The binder covers a helical stretch near the C-terminus of peptide deformylase, a partly hydrophobic, partly charged surface, and reaches onto a neighbouring strand.

Target sequence: MADLNIEIYGSQVLRQKAEPVQNIDAKVKKIIQDMYDTLHEKSGLGLAANQVGILRRLVVLNNPNINEDMALINPEWKEVDTEKETGEEGCLSVPGIYSKVNRFRKIQVTAQDVQGKQLDFLADGLLARIVQHEVDHLNGILFIDRLSPTRRLVLASKLSRINSNGDNG

Starting minibinder: GLDDYDIYALLVLRDDEGEIAEFILGFDDEEEALRTREILEEIFGDDIEEFEIADDLEAFEGVDVDEDANEALRKLLAEAQ

Here is the predicted structure of the unmutated complex.
């Protein structure tokens, strides 16, 4: 079991778009297992491959509705209606920063699992928030990008300190 | 630096989580300051708690200037123009 390194705010890989997975082979399955191990070690709710320096459209999460790990390969989502919820988000890649983010409450998710099976399911509440957050990562979008202009300015100094410290300067 | 300007303004913002940020802006003249206030009102709206103009930086003595936050604000203002 390998513990992958988490990319931190300021790293360019967090701003890059991940590429679709063409073949779900042994290498992809190894990456997913390593991502699960990393997610569990860091006690996170979800993790996108971009956050571990891998530009493939892979997401792992703990599905709170069934208390199981879940891998989403090439995930996409679409809102079911226009209803949104504001809720607190944090991110392993933006340590020490938490803020409320407005997300769609219900979404339809499509993806593949590790066996190549097509997934098509309704997500709501926390699961919907996790999926939207992780798919943003695959597109180089961080949750701080969705904050108000005022909130981003309030956080600017904290964000700068994350980058300049680089975990050891 | 800030001491290179003829007009200064204190901007105080409060976000939707209740946290405050303070900024000192410098301008070449009062007309530029007032034009910038209009842009700030478009961007931040009701989040603006204070916008006070002075002709001397000493009017805002004691305000701690956060250069990272000021740079972020300058970039936002540049994009709005």
């Amino acid at each position: 079991m390998a513990d992958l390194n988490i990319e931190i705010y300021g790293s360019q890989v967090l701003r890059q778009k991940a590429e679709p997975v063409q073949n779900i082979d042994a290498k992809v399955k190894k990456i997913i297992q390593d991502m699960y191990d990393t997610l569990h070690e860091k006690s996170g709710l979800g993790l996108a491959a971009n956050q571990v320096g891998i530009l493939r459209r892979l997401v792992v999460l703990n599905n709170p509705n069934i208390n199981e790990d879940m891998a989403l390969i090439n995930p996409e989502w679409k809102e079911v209606d226009t209803e949104k919820e504001t809720g607190e988000e944090g991110c392993l890649s933006v340590p020490g920063i938490y803020s409320k983010v407005n997300r769609f409450r219900k979404i339809q998710v499509t993806a593949q699992d590790v066996q190549g099976k097509q997934l098509d399911f309704l997500a709501d509440g926390l699961l919907a928030r996790i999926v939207q957050h992780e798919v943003d990562h695959l597109n180089g979008i961080l949750f701080i990008d969705r904050l108000s202009p005022t909130r981003r300015l309030v956080l600017a100094s904290k964000l700068s300190r994350i980058n300049s410290n680089g975990d050891n300067g | 630096g800030l001491d290179d300007y003829d007009i200064y303004a204190l901007l105080v913002l409060r976000d939707d989580e209740g946290e405050i940020a303070e900024f000192i802006l410098g301008f070449d003249d009062e007309e530029e300051a007032l034009r910038t206030r209009e842009i700030l009102e478009e961007i931040f709206g009701d989040d603006i708690e204070e916008f006070e103009i002075a002709d001397d930086l000493e009017a805002f003595e004691g305000v701690d200037v956060d250069e990272d936050a000021n740079e972020a604000l300058r970039k936002l203002l540049a994009e709005a123009q």

All structures and effects described here are computed, and none has been confirmed by experiment. The binder has 81 residues, and every residue cited with a higher number belongs to the target. Each candidate is compared with its parent, the best design so far.

The first candidate combines D15->Q with L76->F and is predicted to bind far worse. In the parent, D15 on strand 1 forms a salt bridge with target R151, while L76 on helix 2 rests against L153. The candidate cannot be placed reliably, so neither edit can be singled out.

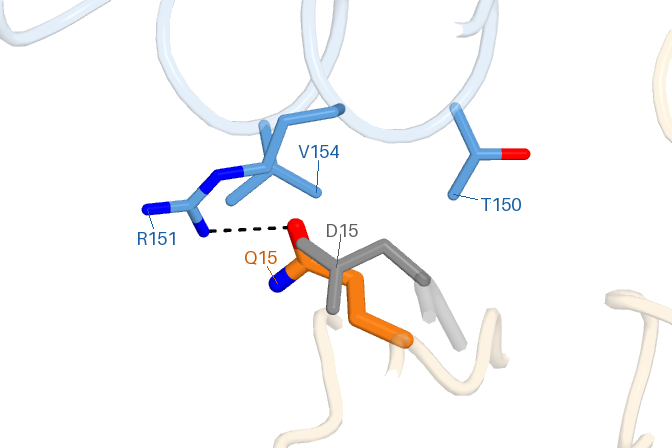
D15->Q beside target T150, R151 and V154, with the old side chain gray, the new one orange and target residues blue. These views use one predicted model apiece and draw its polar contacts as dashes; only those that persist from model to model count as bonds in the text.

Pairing D15->E with A72->V is expected to reduce affinity. The longer glutamate keeps the R151 salt bridge but leaves V154. Although V72 now meets L153, binder E17 loses its hydrogen bonds to S99 and the K100 backbone, and A21 loses V154, suggesting a shift in how the binder sits.

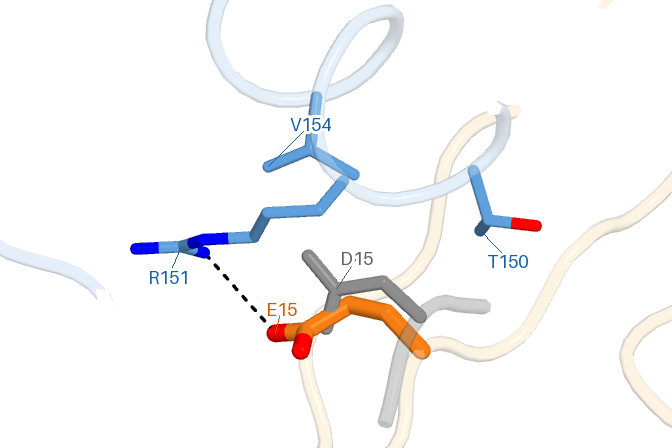
D15->E beside target T150, R151 and V154.

With D15->F alone, predicted binding is greatly reduced. No dependable complex emerges, but a bulky, uncharged ring cannot replace the salt bridge to R151, which probably contributes.

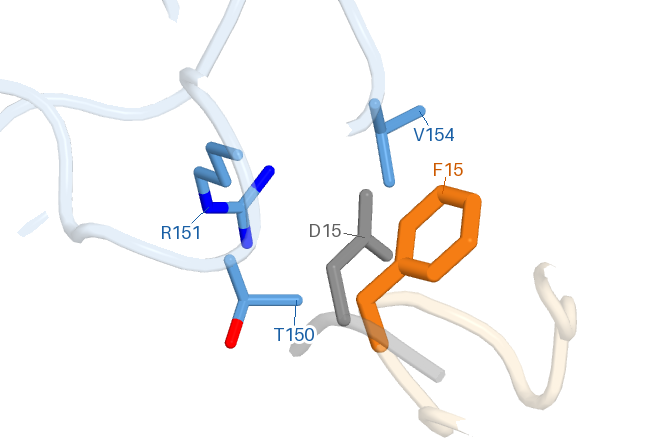
D15->F beside target T150, R151 and V154.

Together, L13->W and F23->R are predicted to diminish binding sharply. These strand positions originally contact T150 and L153, respectively. The candidate's placement is uncertain, and either added bulk or a charge beside leucine could be responsible.

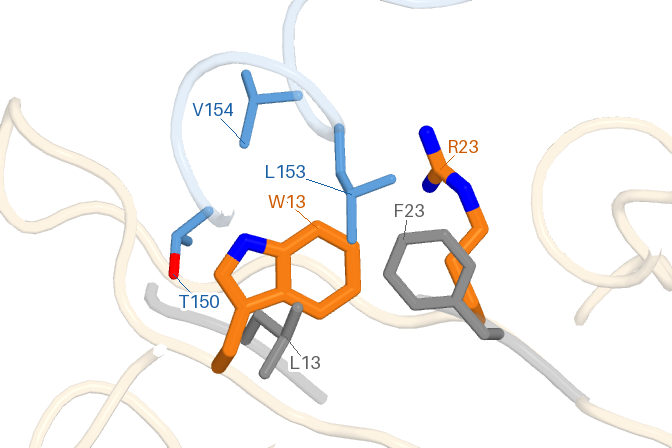
L13->W and F23->R overlaid on the parent's pose, with target T150, L153 and V154.

F44->Q with A69->S leaves predicted binding essentially unchanged. On helix 1, glutamine gives up the ring's contacts with P149 and L153 but hydrogen bonds to the side chain and backbone of T150, possibly an even trade. S69 stays at the fringe of the interface. The parent is retained.

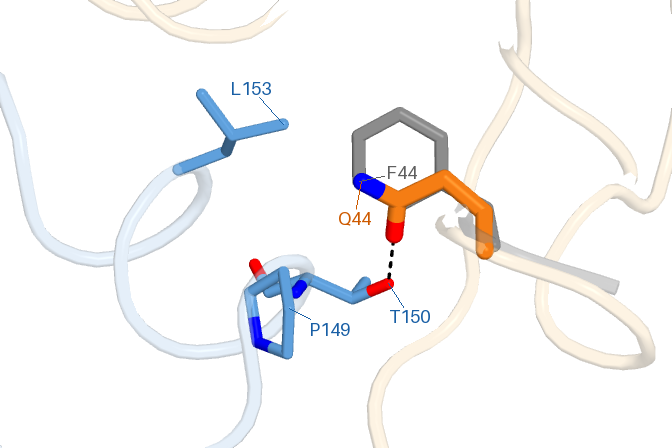
F44->Q beside target P149, T150 and L153.

The candidate carrying E19->A and D47->Y is predicted to bind much worse. It removes both the strand 2 carboxylate that pairs with R151 and the loop carboxylate that hydrogen bonds to T150. Either loss may matter, but there is no reliable bound structure to inspect.

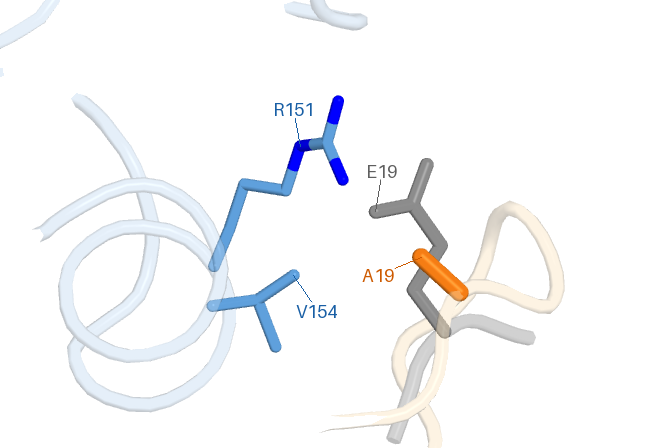
E19->A beside target R151 and V154.

L13->T plus L73->I is expected to reduce affinity greatly. The parent's leucines lie against T150 and L153, respectively. Beta-branched replacements may fit these spaces poorly, though the new contacts cannot be assigned with confidence.

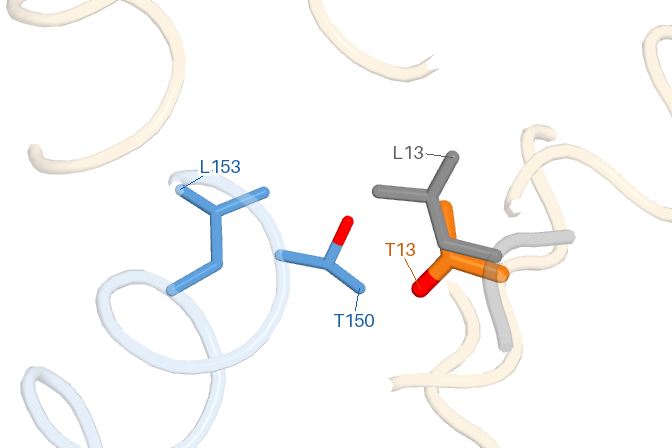
L13->T beside target T150 and L153.

D68->V is predicted to boost binding. On helix 2, aspartate hydrogen bonds to S160, whereas valine nestles against A156 and S157. A compact nonpolar group plausibly suits the alanine surface and costs less to strip of water. The gain comes despite the loss of the hydrogen bond from binder E17 to S99, and this candidate becomes the parent.

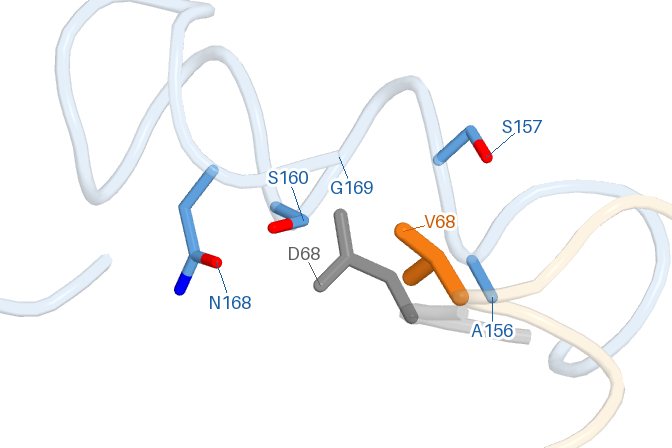
D68->V beside target A156, S157 and S160.

Predicted binding is strongly reduced by F23->W. The larger ring still touches L153, but binder E19, I43 and V68 lose contact with V154, P149 and A156, respectively, while V68 gains S160. The indole may be nudging the binder out of position.

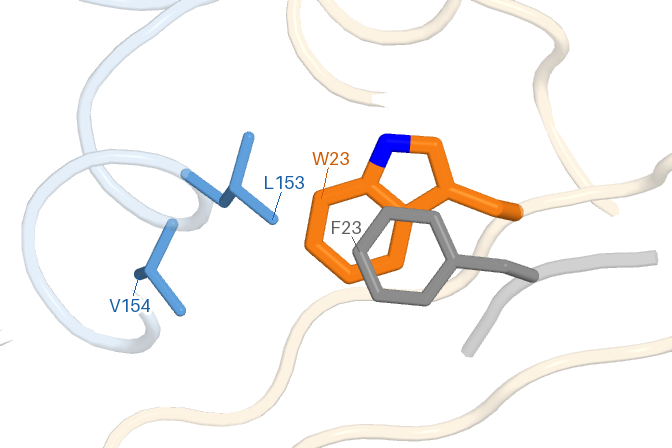
F23->W beside target L153 and V154.

The L13->F candidate is predicted to bind worse. Phenylalanine keeps the contact with T150, yet the same contacts with V154, P149 and A156 disappear, and new ones at S99 and S160 do not compensate. Extra bulk on the binder's sheet again seems to disturb the fit.

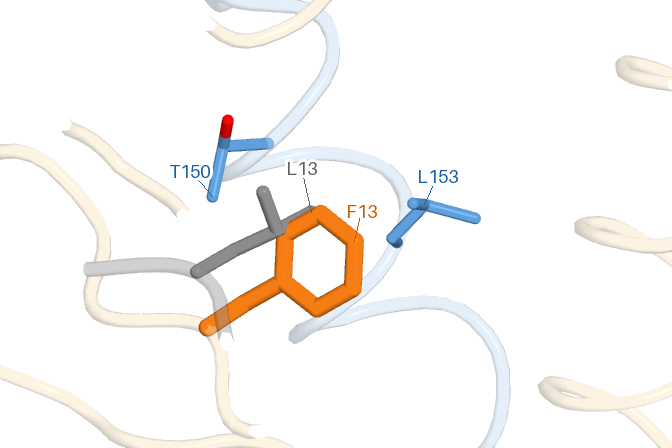
L13->F beside target T150 and L153.

F44->E is expected to reduce affinity. Glutamate retains P149 and hydrogen bonds to T150 but no longer reaches L153. Neutral glutamine also loses L153 and is tolerated alongside A69->S, so the cost may lie in placing a charge here.

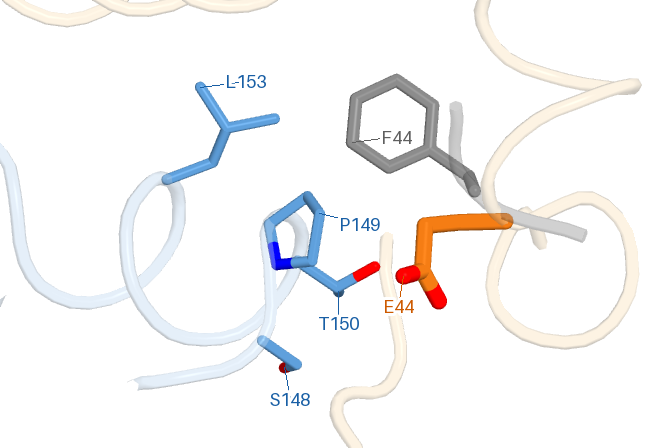
F44->E beside target P149, T150 and L153.

Combining D15->L and E19->D is predicted to diminish binding severely. Both parent residues form salt bridges with R151; one edit removes a charge and the other shortens its reach. This may undermine the pairing, although the binder finds no well-defined position.

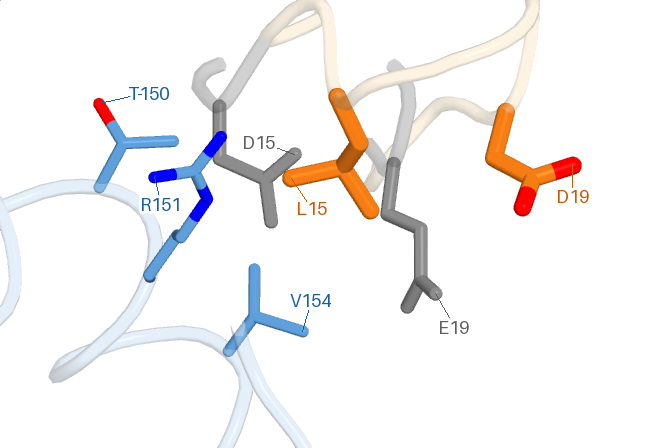
D15->L and E19->D beside target T150, R151 and V154.

With F23->R alone, predicted binding is reduced. Arginine hydrogen bonds to the backbone of L153 instead of lying against that residue as the ring does. Binder E17 regains its bond to S99, but V68 loses A156. Nonpolar cover for L153 appears to be worth more than the added hydrogen bonds.

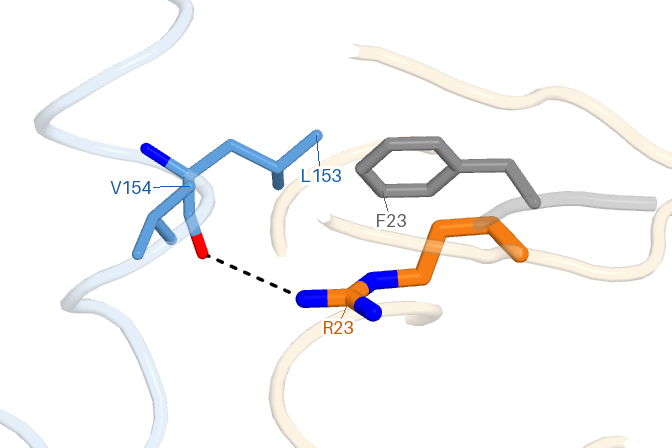
F23->R beside target L153 and V154.

E17->Y together with E67->P is expected to enhance affinity. In its loop, tyrosine gives up a salt bridge to R151, keeps the hydrogen bond to the K100 backbone, adds one to E88, and lies against S99, K100 and R151. Position 67 has no persistent target contact before or after, although proline might stabilise the start of helix 2. The contacts point to tyrosine, but the edits are not tested separately. Both pass into the new parent.

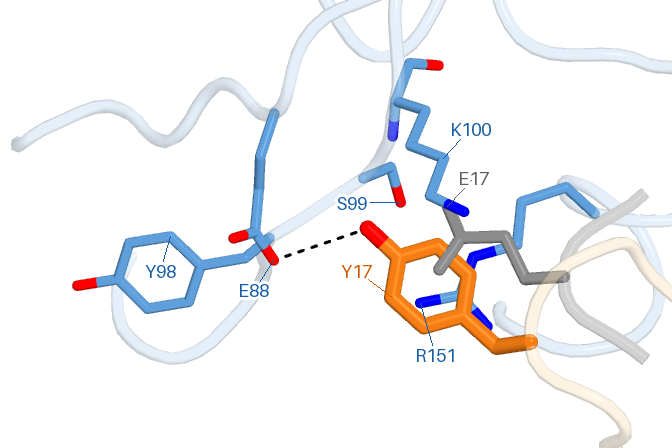
E17->Y beside target E88, Y98, S99, K100 and R151.

The candidate with E19->D and D66->N is predicted to bind far worse. D19 keeps R151 and adds a salt bridge to K158, while loop residue 66 trades its S157 hydrogen bond for bonds to the S157 backbone and S160. However, Y17 loses some contact with K100, and V68 leaves A156 and S157. These losses may outweigh the polar gains.

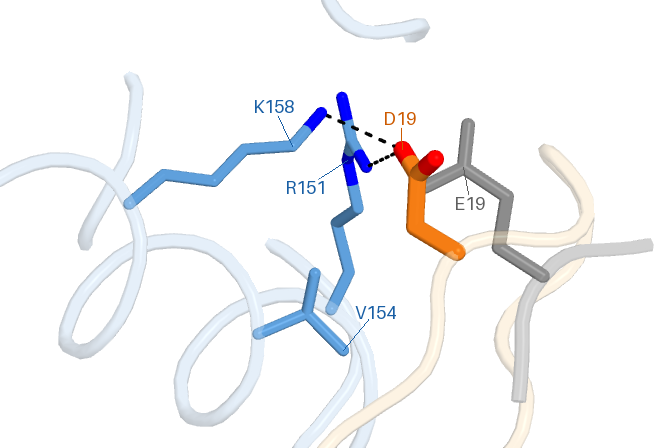
E19->D beside target R151, V154 and K158.

L73->A is predicted to diminish binding. Alanine still touches L153, but binder V68 separates from A156 and S157. The full leucine side chain probably helps seat helix 2 on the target.

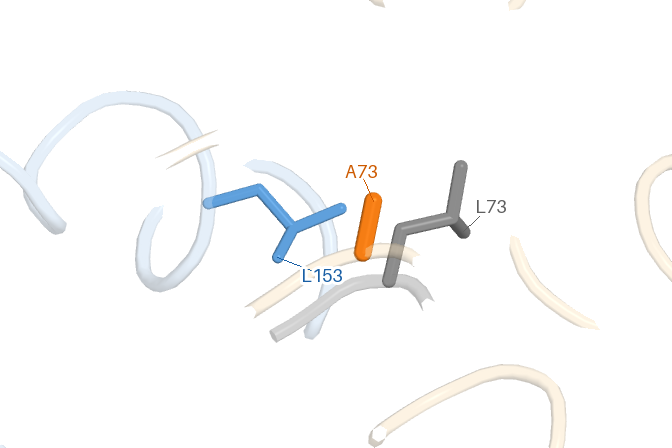
L73->A beside target L153.

For D15->E with A21->M, predicted binding is greatly reduced. E15 keeps the salt bridge to R151, and M21 on strand 2 still meets V154, but E19 loses its own bridge to R151 and L76 leaves L153. One or both longer side chains may crowd the interface.

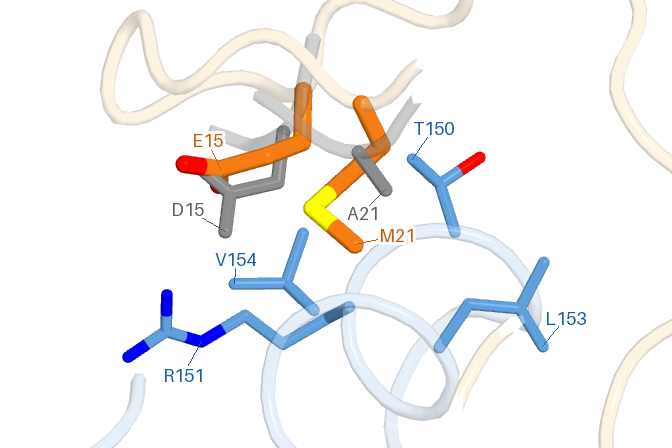
D15->E and A21->M beside target T150, R151, L153 and V154.

E19->R with I20->M is expected to reduce affinity. Arginine replaces a salt bridge and a V154 contact with a positive charge close to R151, making repulsion a likely contributor. Position 20 also loses its marginal contact with V154, and L76 parts from L153.

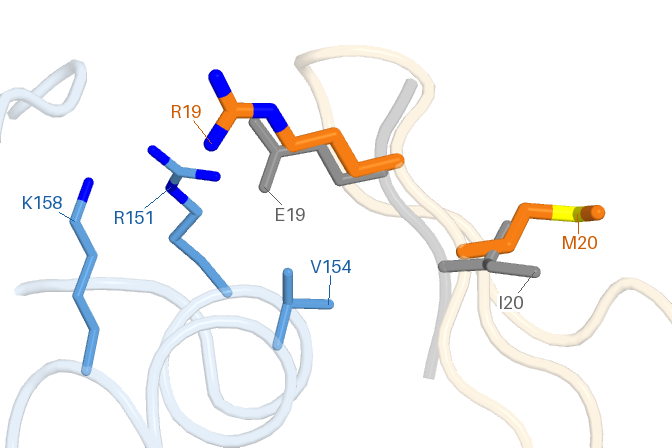
E19->R and I20->M beside target R151, V154 and K158.

The best design overall carries E17->Y, E67->P and D68->V. It is predicted to bind far better than the starting design, with a confidently modelled interface.

Final sequence: GLDDYDIYALLVLRDDYGEIAEFILGFDDEEEALRTREILEEIFGDDIEEFEIADDLEAFEGVDVDPVANEALRKLLAEAQ

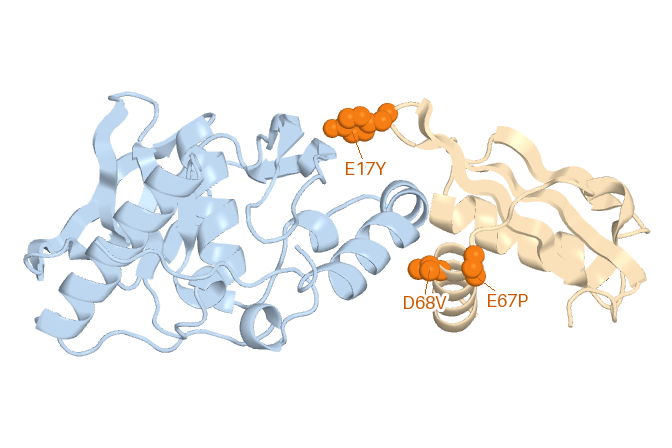
The final complex, with the target pale blue, the binder pale orange and side chains that differ from the start as orange spheres.

Against this target, the predictions favor an acidic pair, binder D15 and E19, facing R151, and a closely fitted nonpolar surface along the target helix: L13 at T150, A21 at V154, I43 and F44 at P149, and F23, L73 and L76 around L153. D47 supplies a hydrogen bond to T150, and neutral glutamine appears tolerable at position 44. At the edges, they favor a small hydrophobic residue at 68 beside A156 and S157, and tyrosine at 17 reaching E88 and K100, the latter assessed only together with P67.

The predictions argue against larger aromatics at 13 and 23, a charge at 23 or 44, and trimming L73. Every candidate that alters D15 or E19 is predicted to bind worse, even with the charge preserved, though most carry a second edit. Added hydrogen bonds or salt bridges are not favored where they come at the expense of the close fit along the target helix.